# Side-chain replacements in a minibinder against a bacterial DUF3168 protein

Target, a bacterial DUF3168 domain-containing protein or one domain of it: MNPKLAKWETRLHKLVREIDHHLENRYGDVWPLHPSRPKRGAAANPQYDGLFRVTAAFSAGYGSHLGPGYIVQIEIVTLSKVPADIREKIEQEAVDMLRAGLPEAFPGRELSVERDGPVFKIFGDLSID

Starting binder, 63 residues: DLFDYLLEIFGDPRLQRIIERRGNNLEKVIKFLEELKEDFEMSDELYEIIKQRAIRVYKKMQQ

Co-folded model of the target and the binder:
């Protein structure tokens, strides 16, 4: 893996873990945890336990007008129905944190975060020279 | 209906867990509910019902 790309992804995954931690602290008691989901703290990687699963992965962008970028998914892992307006408020809070953290994760890069269907995409200047 | 939905979510078992995870400290519980009121844009009526339910559950847990 390109060393620069590895540093970006390390810092992005750190940011994503910080967002997951924040959402768990603020909202983790609101809904019952899905019965198959390990309790908060049971897994080494926080994306595998607790109420929230926050992930980021690179996508080449096939089928998206936003093109290549990092797909960020925010999932509330519960059998309870979550009304769309409540889900959107939680997602916006996470996106605000993501936007605030991008300059540190991708130094010197002009990037945007926008909704891309059911997920969010970080896109823009992701060139590697 | 968001009003009925939130009343159903914040039933006695959920509120008991919220109280327990905050060390049986009613001030911390009320602070948490105030933050949720803002985040979920609860009406004053809905918030007050949930708050009074939490206070009742808290008092029951002290017996």

The site on the target runs from a helix bearing R26 and Y27 into a loop bearing D29, V30, W31 and P32. It also takes in loop residues K81 to P83 and helical residues I86 and K89. The structures, and each verdict on whether binding rises, falls or holds, are computed rather than measured.

Each step makes one replacement in the template, the best binder so far, and is compared with it.

## Step 1: F10S

The binder's F10 lies in a loop and just grazes the target's V30. Does F10S weaken or strengthen the binder's grip?

It weakens the predicted grip, and the variant cannot be placed reliably on the target. With so little direct contact, the ring may serve mainly to support the binder's own fold, which a small, polar serine would do poorly.

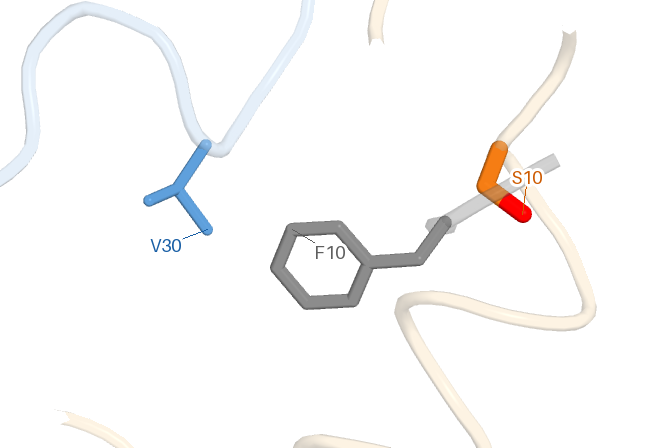
F10S beside the target's V30, with the old side chain in gray, the new one in orange and the target's residues in blue. Each close-up shows one of several predicted models, with close polar atoms joined by dashes; the description keeps to bonds found in a majority of the models.

## Step 2: I9E

I9, in the binder's first helix, rests against the target's V30. Is I9E worth pursuing for binding?

No, it is predicted to bind worse, and no dependable model of the complex emerges. A charged glutamate is probably costly beside valine, which offers nothing to replace the water around the charge.

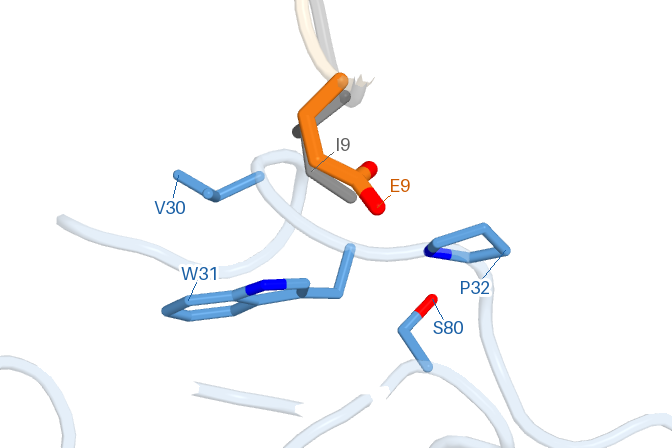
I9E with the target's V30, W31, P32 and S80.

## Step 3: I18H

I18, in the binder's second helix, brushes the target's D29. Will the target be bound less tightly after I18H?

Yes, less tightly by prediction, with the bound arrangement left uncertain. A polar ring may be a poor substitute for isoleucine's nonpolar bulk, though the faint original contact explains little.

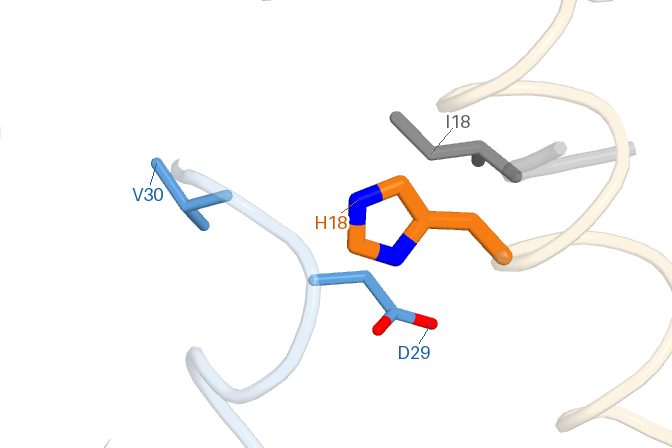
I18H with the target's D29 and V30.

## Step 4: F40T

From the binder's third helix, F40 nestles among the target's Y27, V30 and I86. Does F40T loosen or tighten the hold?

It loosens the computed hold, and the new contacts cannot be read with confidence. Threonine is probably too short and too polar for this hydrophobic patch.

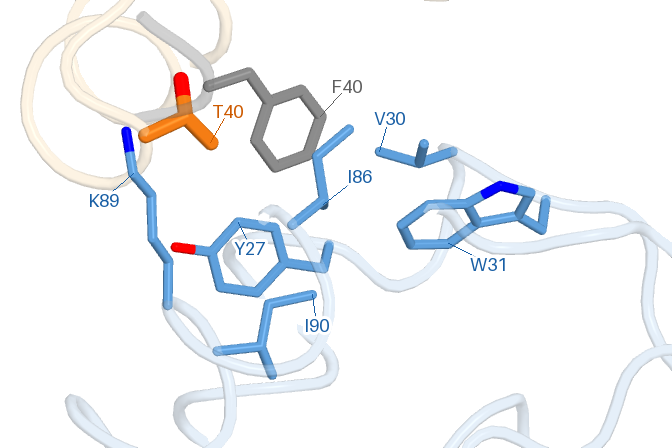
F40T with target residues including Y27, V30 and I86.

## Step 5: Y5F

Y5, in the binder's first helix, lies against the target's K81 and P83 and hydrogen-bonds to W31 and the K81 backbone. Is Y5F worth taking further?

No, its expected binding is worse, and its position on the target is unresolved. Phenylalanine lacks only the hydroxyl, which suggests that the hydrogen bonds matter.

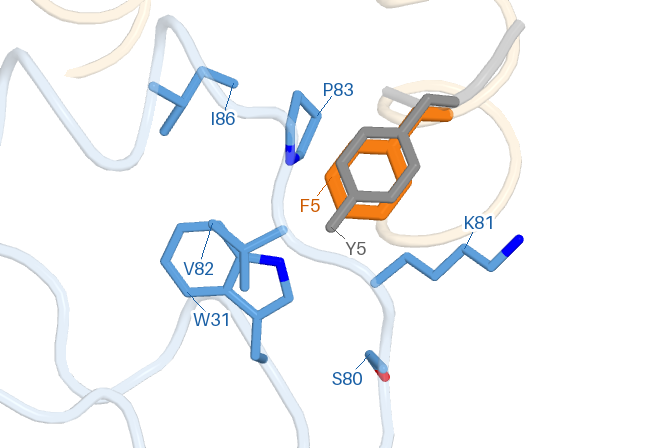
Y5F with target residues including W31, K81 and P83.

## Step 6: R14K

R14, in the binder's second helix, hydrogen-bonds to the backbone of the target's D29 and leans on P32. Will the target be held less tightly after R14K?

Yes, the predicted hold is looser, with no trustworthy placement. Lysine keeps the positive charge, so arginine's reach and flat hydrogen-bonding tip are probably what count. The starting design remains the template.

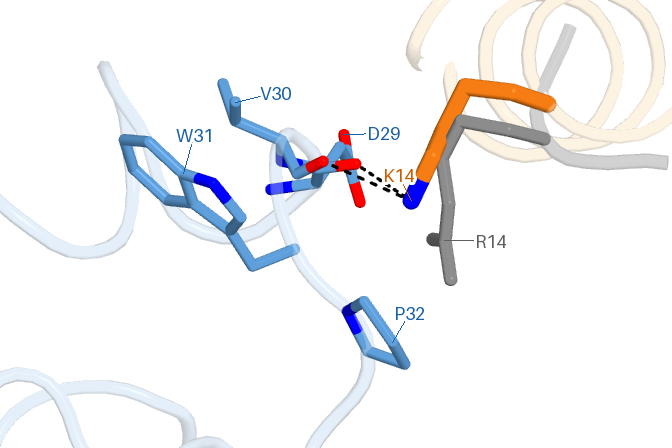
R14K with the target's D29, V30, W31 and P32.

## Step 7: F32R

F32, in the binder's third helix, makes only glancing contact with the target's R26 and V30. Does F32R weaken or strengthen the grip?

It greatly strengthens the predicted grip, and this variant becomes the template. R32 forms a salt bridge with the target's D29 and a hydrogen bond to the R26 backbone. Trading a loosely engaged ring for these polar bonds is the likely source of the gain.

Other binder residues adjust. I18 settles against the target's D29 and F40 against W31, while L36 leaves Y27 and V30. The binder's R21 exchanges its salt bridge to D29 for a hydrogen bond to the target's G28 backbone.

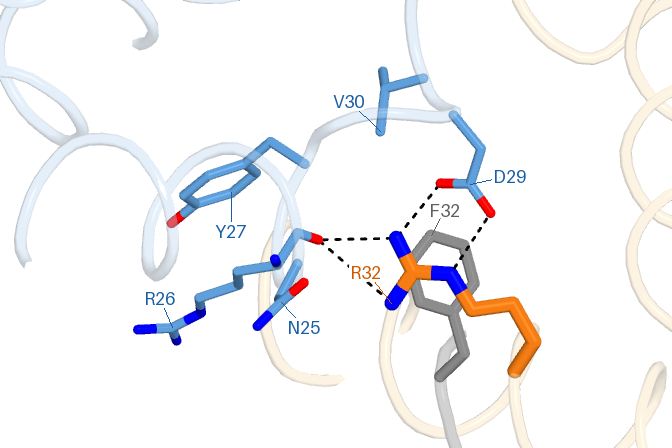
F32R with target residues including R26, D29 and V30.

## Step 8: I18E

The binder's I18 now sits against the target's D29. Is I18E a variant to pursue?

No, it is predicted to bind far worse, and no reliable complex results. Glutamate probably repels D29 and may compete with it for the binder's nearby arginines.

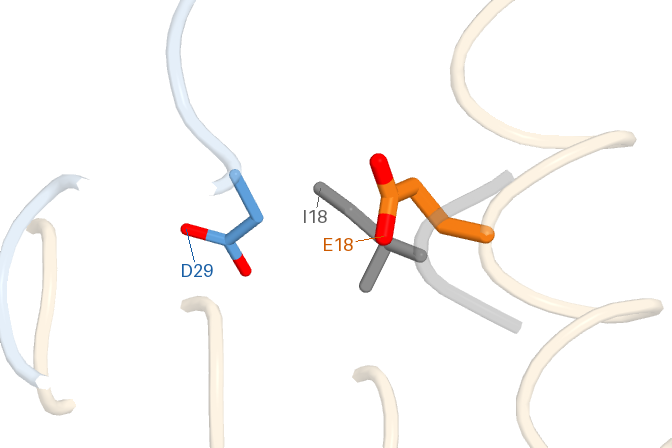
I18E with the target's D29.

## Step 9: I18K

I18K puts a positive charge at the same binder position, where isoleucine meets the target's D29. Will the target be bound less tightly?

Yes, far less tightly in the prediction, and the placement is too uncertain to show any salt bridge. Since histidine, glutamate and lysine all do worse, this position appears to need a nonpolar side chain despite its acidic neighbor.

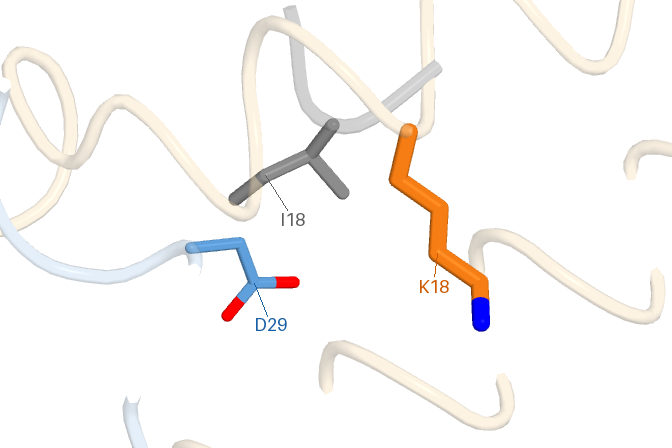
I18K with the target's D29, the variant laid onto the template's pose.

## Step 10: I9W

In the current template, the binder's I9 only skims the target's V30 and W31. Does I9W make the grip weaker or stronger?

The computed grip is much weaker, and the binder finds no convincing position. Tryptophan is hydrophobic, but probably too bulky to fit beside the target's loop.

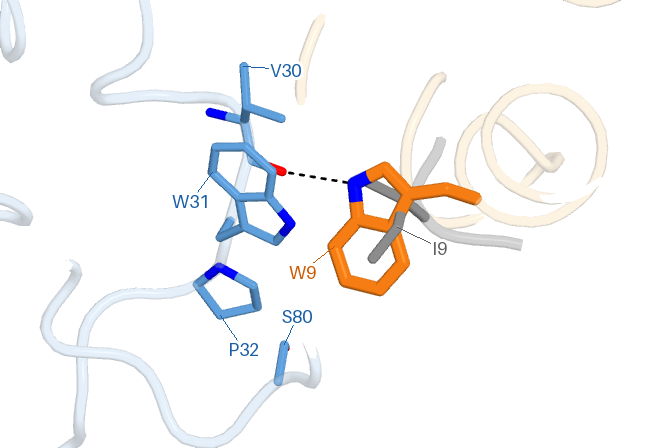
I9W with the target's V30, W31, P32 and S80.

## Step 11: D39W

D39, in the binder's third helix, lies against the target's R26 and forms a salt bridge with it, while its backbone hydrogen-bonds to K89. Is D39W worth pursuing?

Not for binding, which is predicted to be about the same, so the template keeps D39. W39 retains the backbone bond, hydrogen-bonds to the target's Y27 and touches Y27, I86, K89 and I90. However, the salt bridge goes, and the binder's L2 and F40 lose touch with the target's I86 and W31, respectively. The gains and losses may simply cancel.

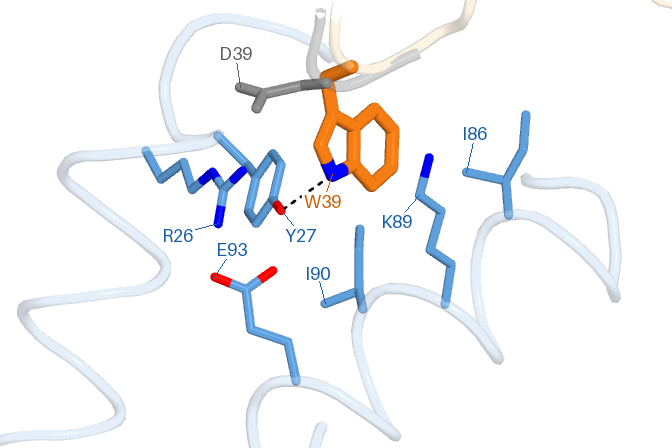
D39W with target residues including R26, Y27, I86 and K89.

## Step 12: D39E

D39E lengthens the binder's acidic side chain that pairs with the target's R26. Will the target be held less tightly?

No, about equally tightly by prediction, and the template stands. E39 still touches R26 and keeps the backbone bond to the target's K89, but makes no salt bridge. That charge pair therefore seems to contribute little.

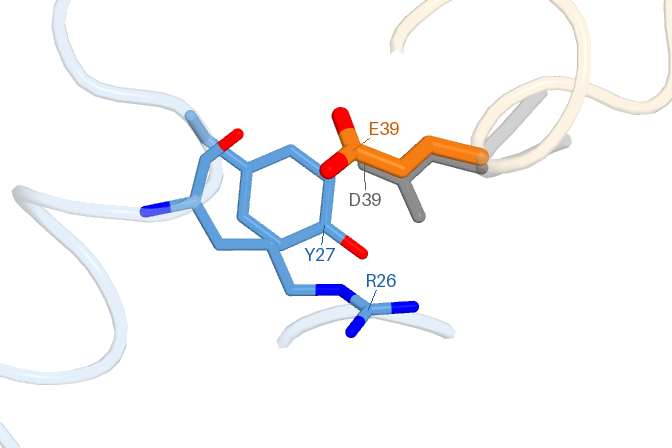
D39E with the target's R26 and Y27.

## Step 13: E45K

E45, in the binder's fourth helix, has no lasting contact with the target. Does E45K weaken or strengthen the grip?

Neither: the predicted grip is essentially unchanged, and the replacement is not kept. K45 makes no lasting contact either, which probably explains why reversing the charge is tolerated.

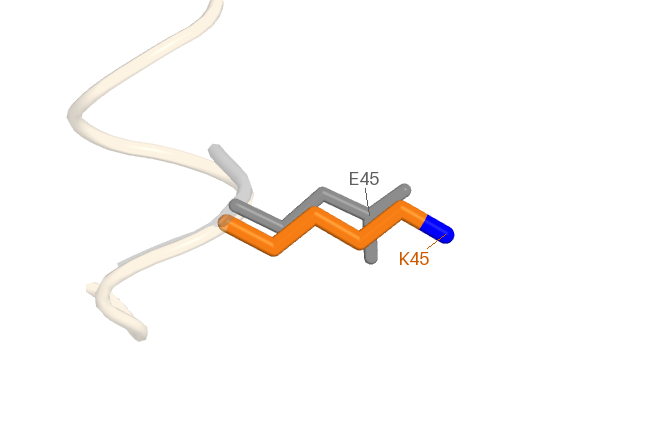
E45K, with no target residue near enough to be drawn.

## Step 14: R17Y

R17, in the binder's second helix, sits near another positive charge, the target's K39. Is R17Y worth pursuing for binding?

Yes, it is predicted to bind better, and it joins F32R in the template. Y17 rests on the target's D29, and the binder's R14 picks up contact with P32, although its R21 lets go of the target's G28 and D29. Relief of repulsion and the added packing may both help, and this replacement cannot separate them.

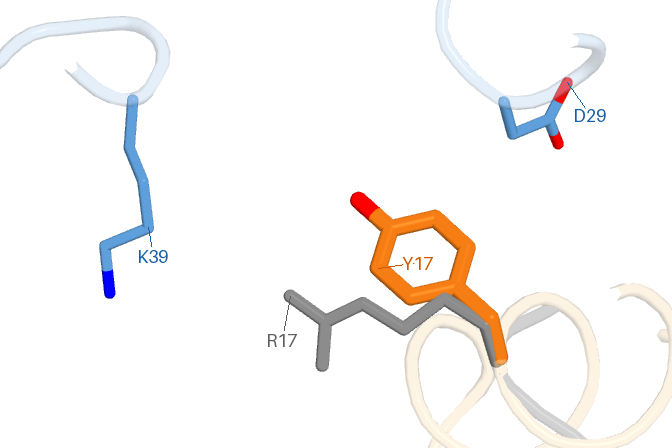
R17Y with the target's D29 and K39.

## Step 15: D39I

The binder's D39 still pairs with the target's R26 and bonds through its backbone to K89. Will the target be bound less tightly after D39I?

No, it is predicted to be bound more tightly, and D39I enters the template. I39 lies against the target's R26 and Y27 and keeps the backbone bond, while the binder's F40 loses contact with W31. Glutamate and tryptophan bring no gain on the earlier template, so a compact hydrophobic shape may be what suits this spot.

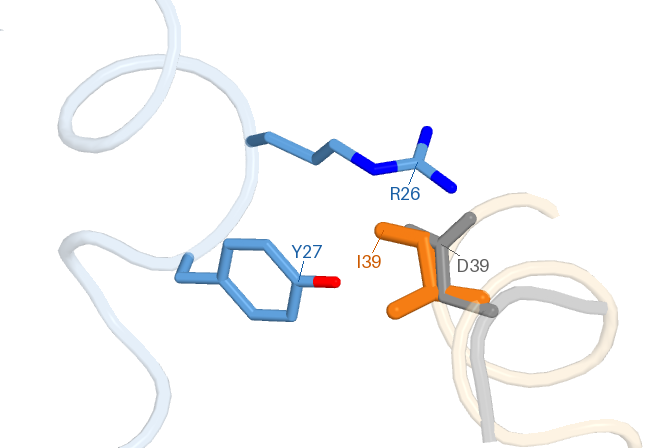
D39I with the target's R26 and Y27.

## Step 16: Y5L

The binder's Y5 hydrogen-bonds to the target's W31 and K81 backbone, and contacts K81, P83 and I86. Does Y5L loosen or tighten the hold?

It loosens the modelled hold. L5 makes neither hydrogen bond and reaches only P83. Together with Y5F, this suggests that a hydrophobic side chain alone cannot do tyrosine's job.

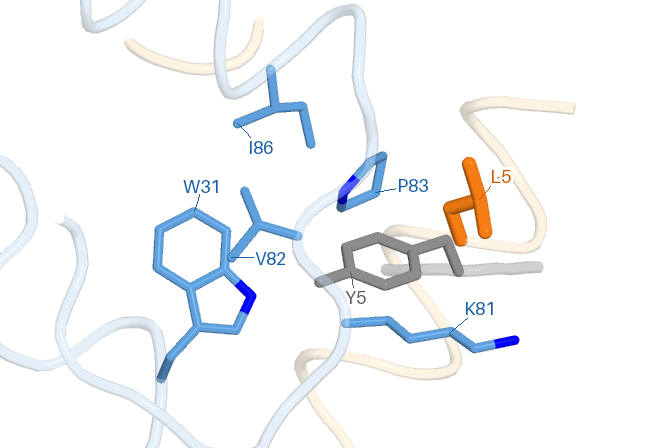
Y5L with target residues including W31, K81, P83 and I86.

## Step 17: R32P

The binder's R32 bonds to the target's D29 side chain and R26 backbone. Is R32P worth taking further?

No, its predicted binding is far worse. P32 makes no consistent contact, the binder's I39 loses its bond to the target's K89, and F40 parts from V30. The binder's R21 gains a salt bridge to D29 and a hydrogen bond to the target's E24 backbone, apparently too little to compensate. Besides removing arginine's bonds, proline probably distorts the third helix.

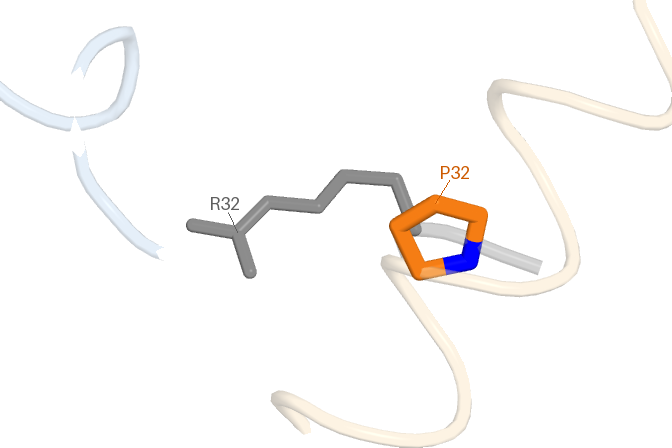
R32P, with the template laid onto the variant's pose and no target residue near enough to be drawn.

## Step 18: F40L

The binder's F40 contacts the target's Y27, V30 and I86. Will the target be held less tightly after F40L?

No, the expected hold is about equal, and the template keeps F40. L40 touches only V30, and the binder's Y5 loses I86, but its E41 gains a salt bridge with the target's K89. That bridge may offset the losses, and leucine probably preserves hydrophobic bulk that threonine lacks.

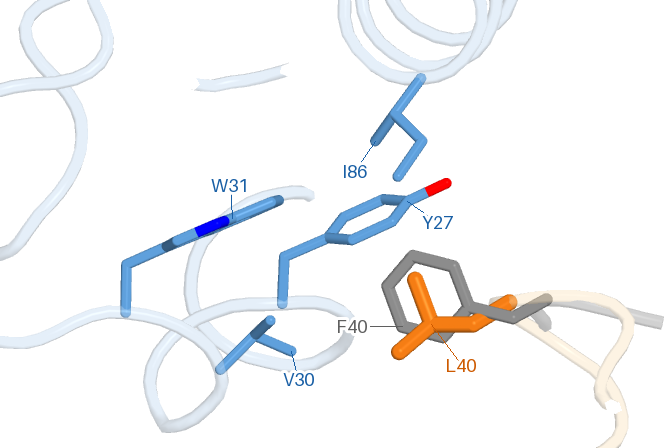
F40L with the target's Y27, V30, W31 and I86.

## Step 19: I9F

The binder's I9 rests against the target's V30. Does I9F weaken or strengthen the grip?

It greatly weakens the predicted grip, even though F9 reaches V30, W31 and P32. The binder's R14, R21 and F40 also gain contacts, while its Y5, F10 and I18 lose their packing against the target's K81, V30 and D29, respectively. These contacts do not readily explain so large a drop. As with tryptophan, the ring may crowd its neighbors out of place.

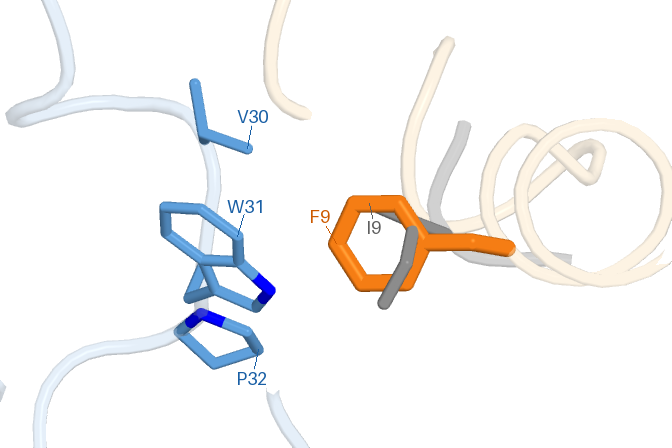
I9F with the target's V30, W31 and P32.

## What the target wants from a binder

The best design carries R17Y, F32R and D39I, and is predicted to bind far better than the start.

Its sequence: DLFDYLLEIFGDPRLQYIIERRGNNLEKVIKRLEELKEIFEMSDELYEIIKQRAIRVYKKMQQ

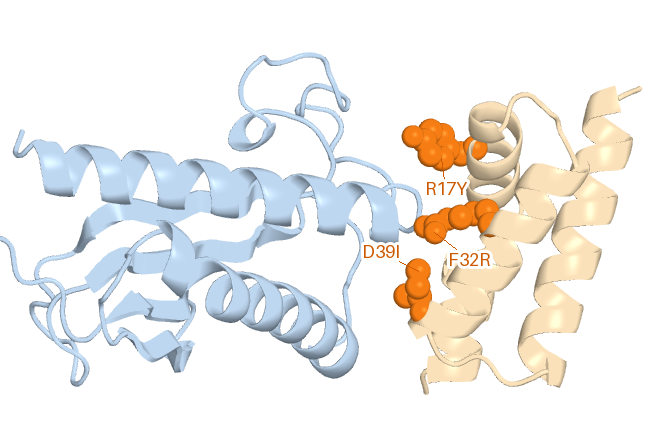
The whole final complex, with the target in pale blue, the binder in pale orange and the side chains from R17Y, F32R and D39I as orange spheres.

Around the target's D29, the predictions favor arginines that can also bond to the backbone. The binder's R32 gives the largest gain, and R14 outperforms lysine. Alongside them, the predictions prefer uncharged packing: isoleucine at binder position 18, and tyrosine over an arginine at 17 that sits near the target's K39.

On the nonpolar surface around the target's Y27, V30 and I86, they favor isoleucine at binder positions 9 and 39, phenylalanine at 10, and phenylalanine or leucine at 40. Binder position 5 does best with tyrosine, which hydrogen-bonds to the target's W31 and K81 backbone.

The predictions argue against polar or charged replacements at binder position 18, an acid or a large ring at 9, small polar residues at 10 and 40, loss of the hydroxyl at 5, and proline at 32. They also suggest that fit matters more than touching extra target residues, since both W39 and F9 reach further without improving predicted binding.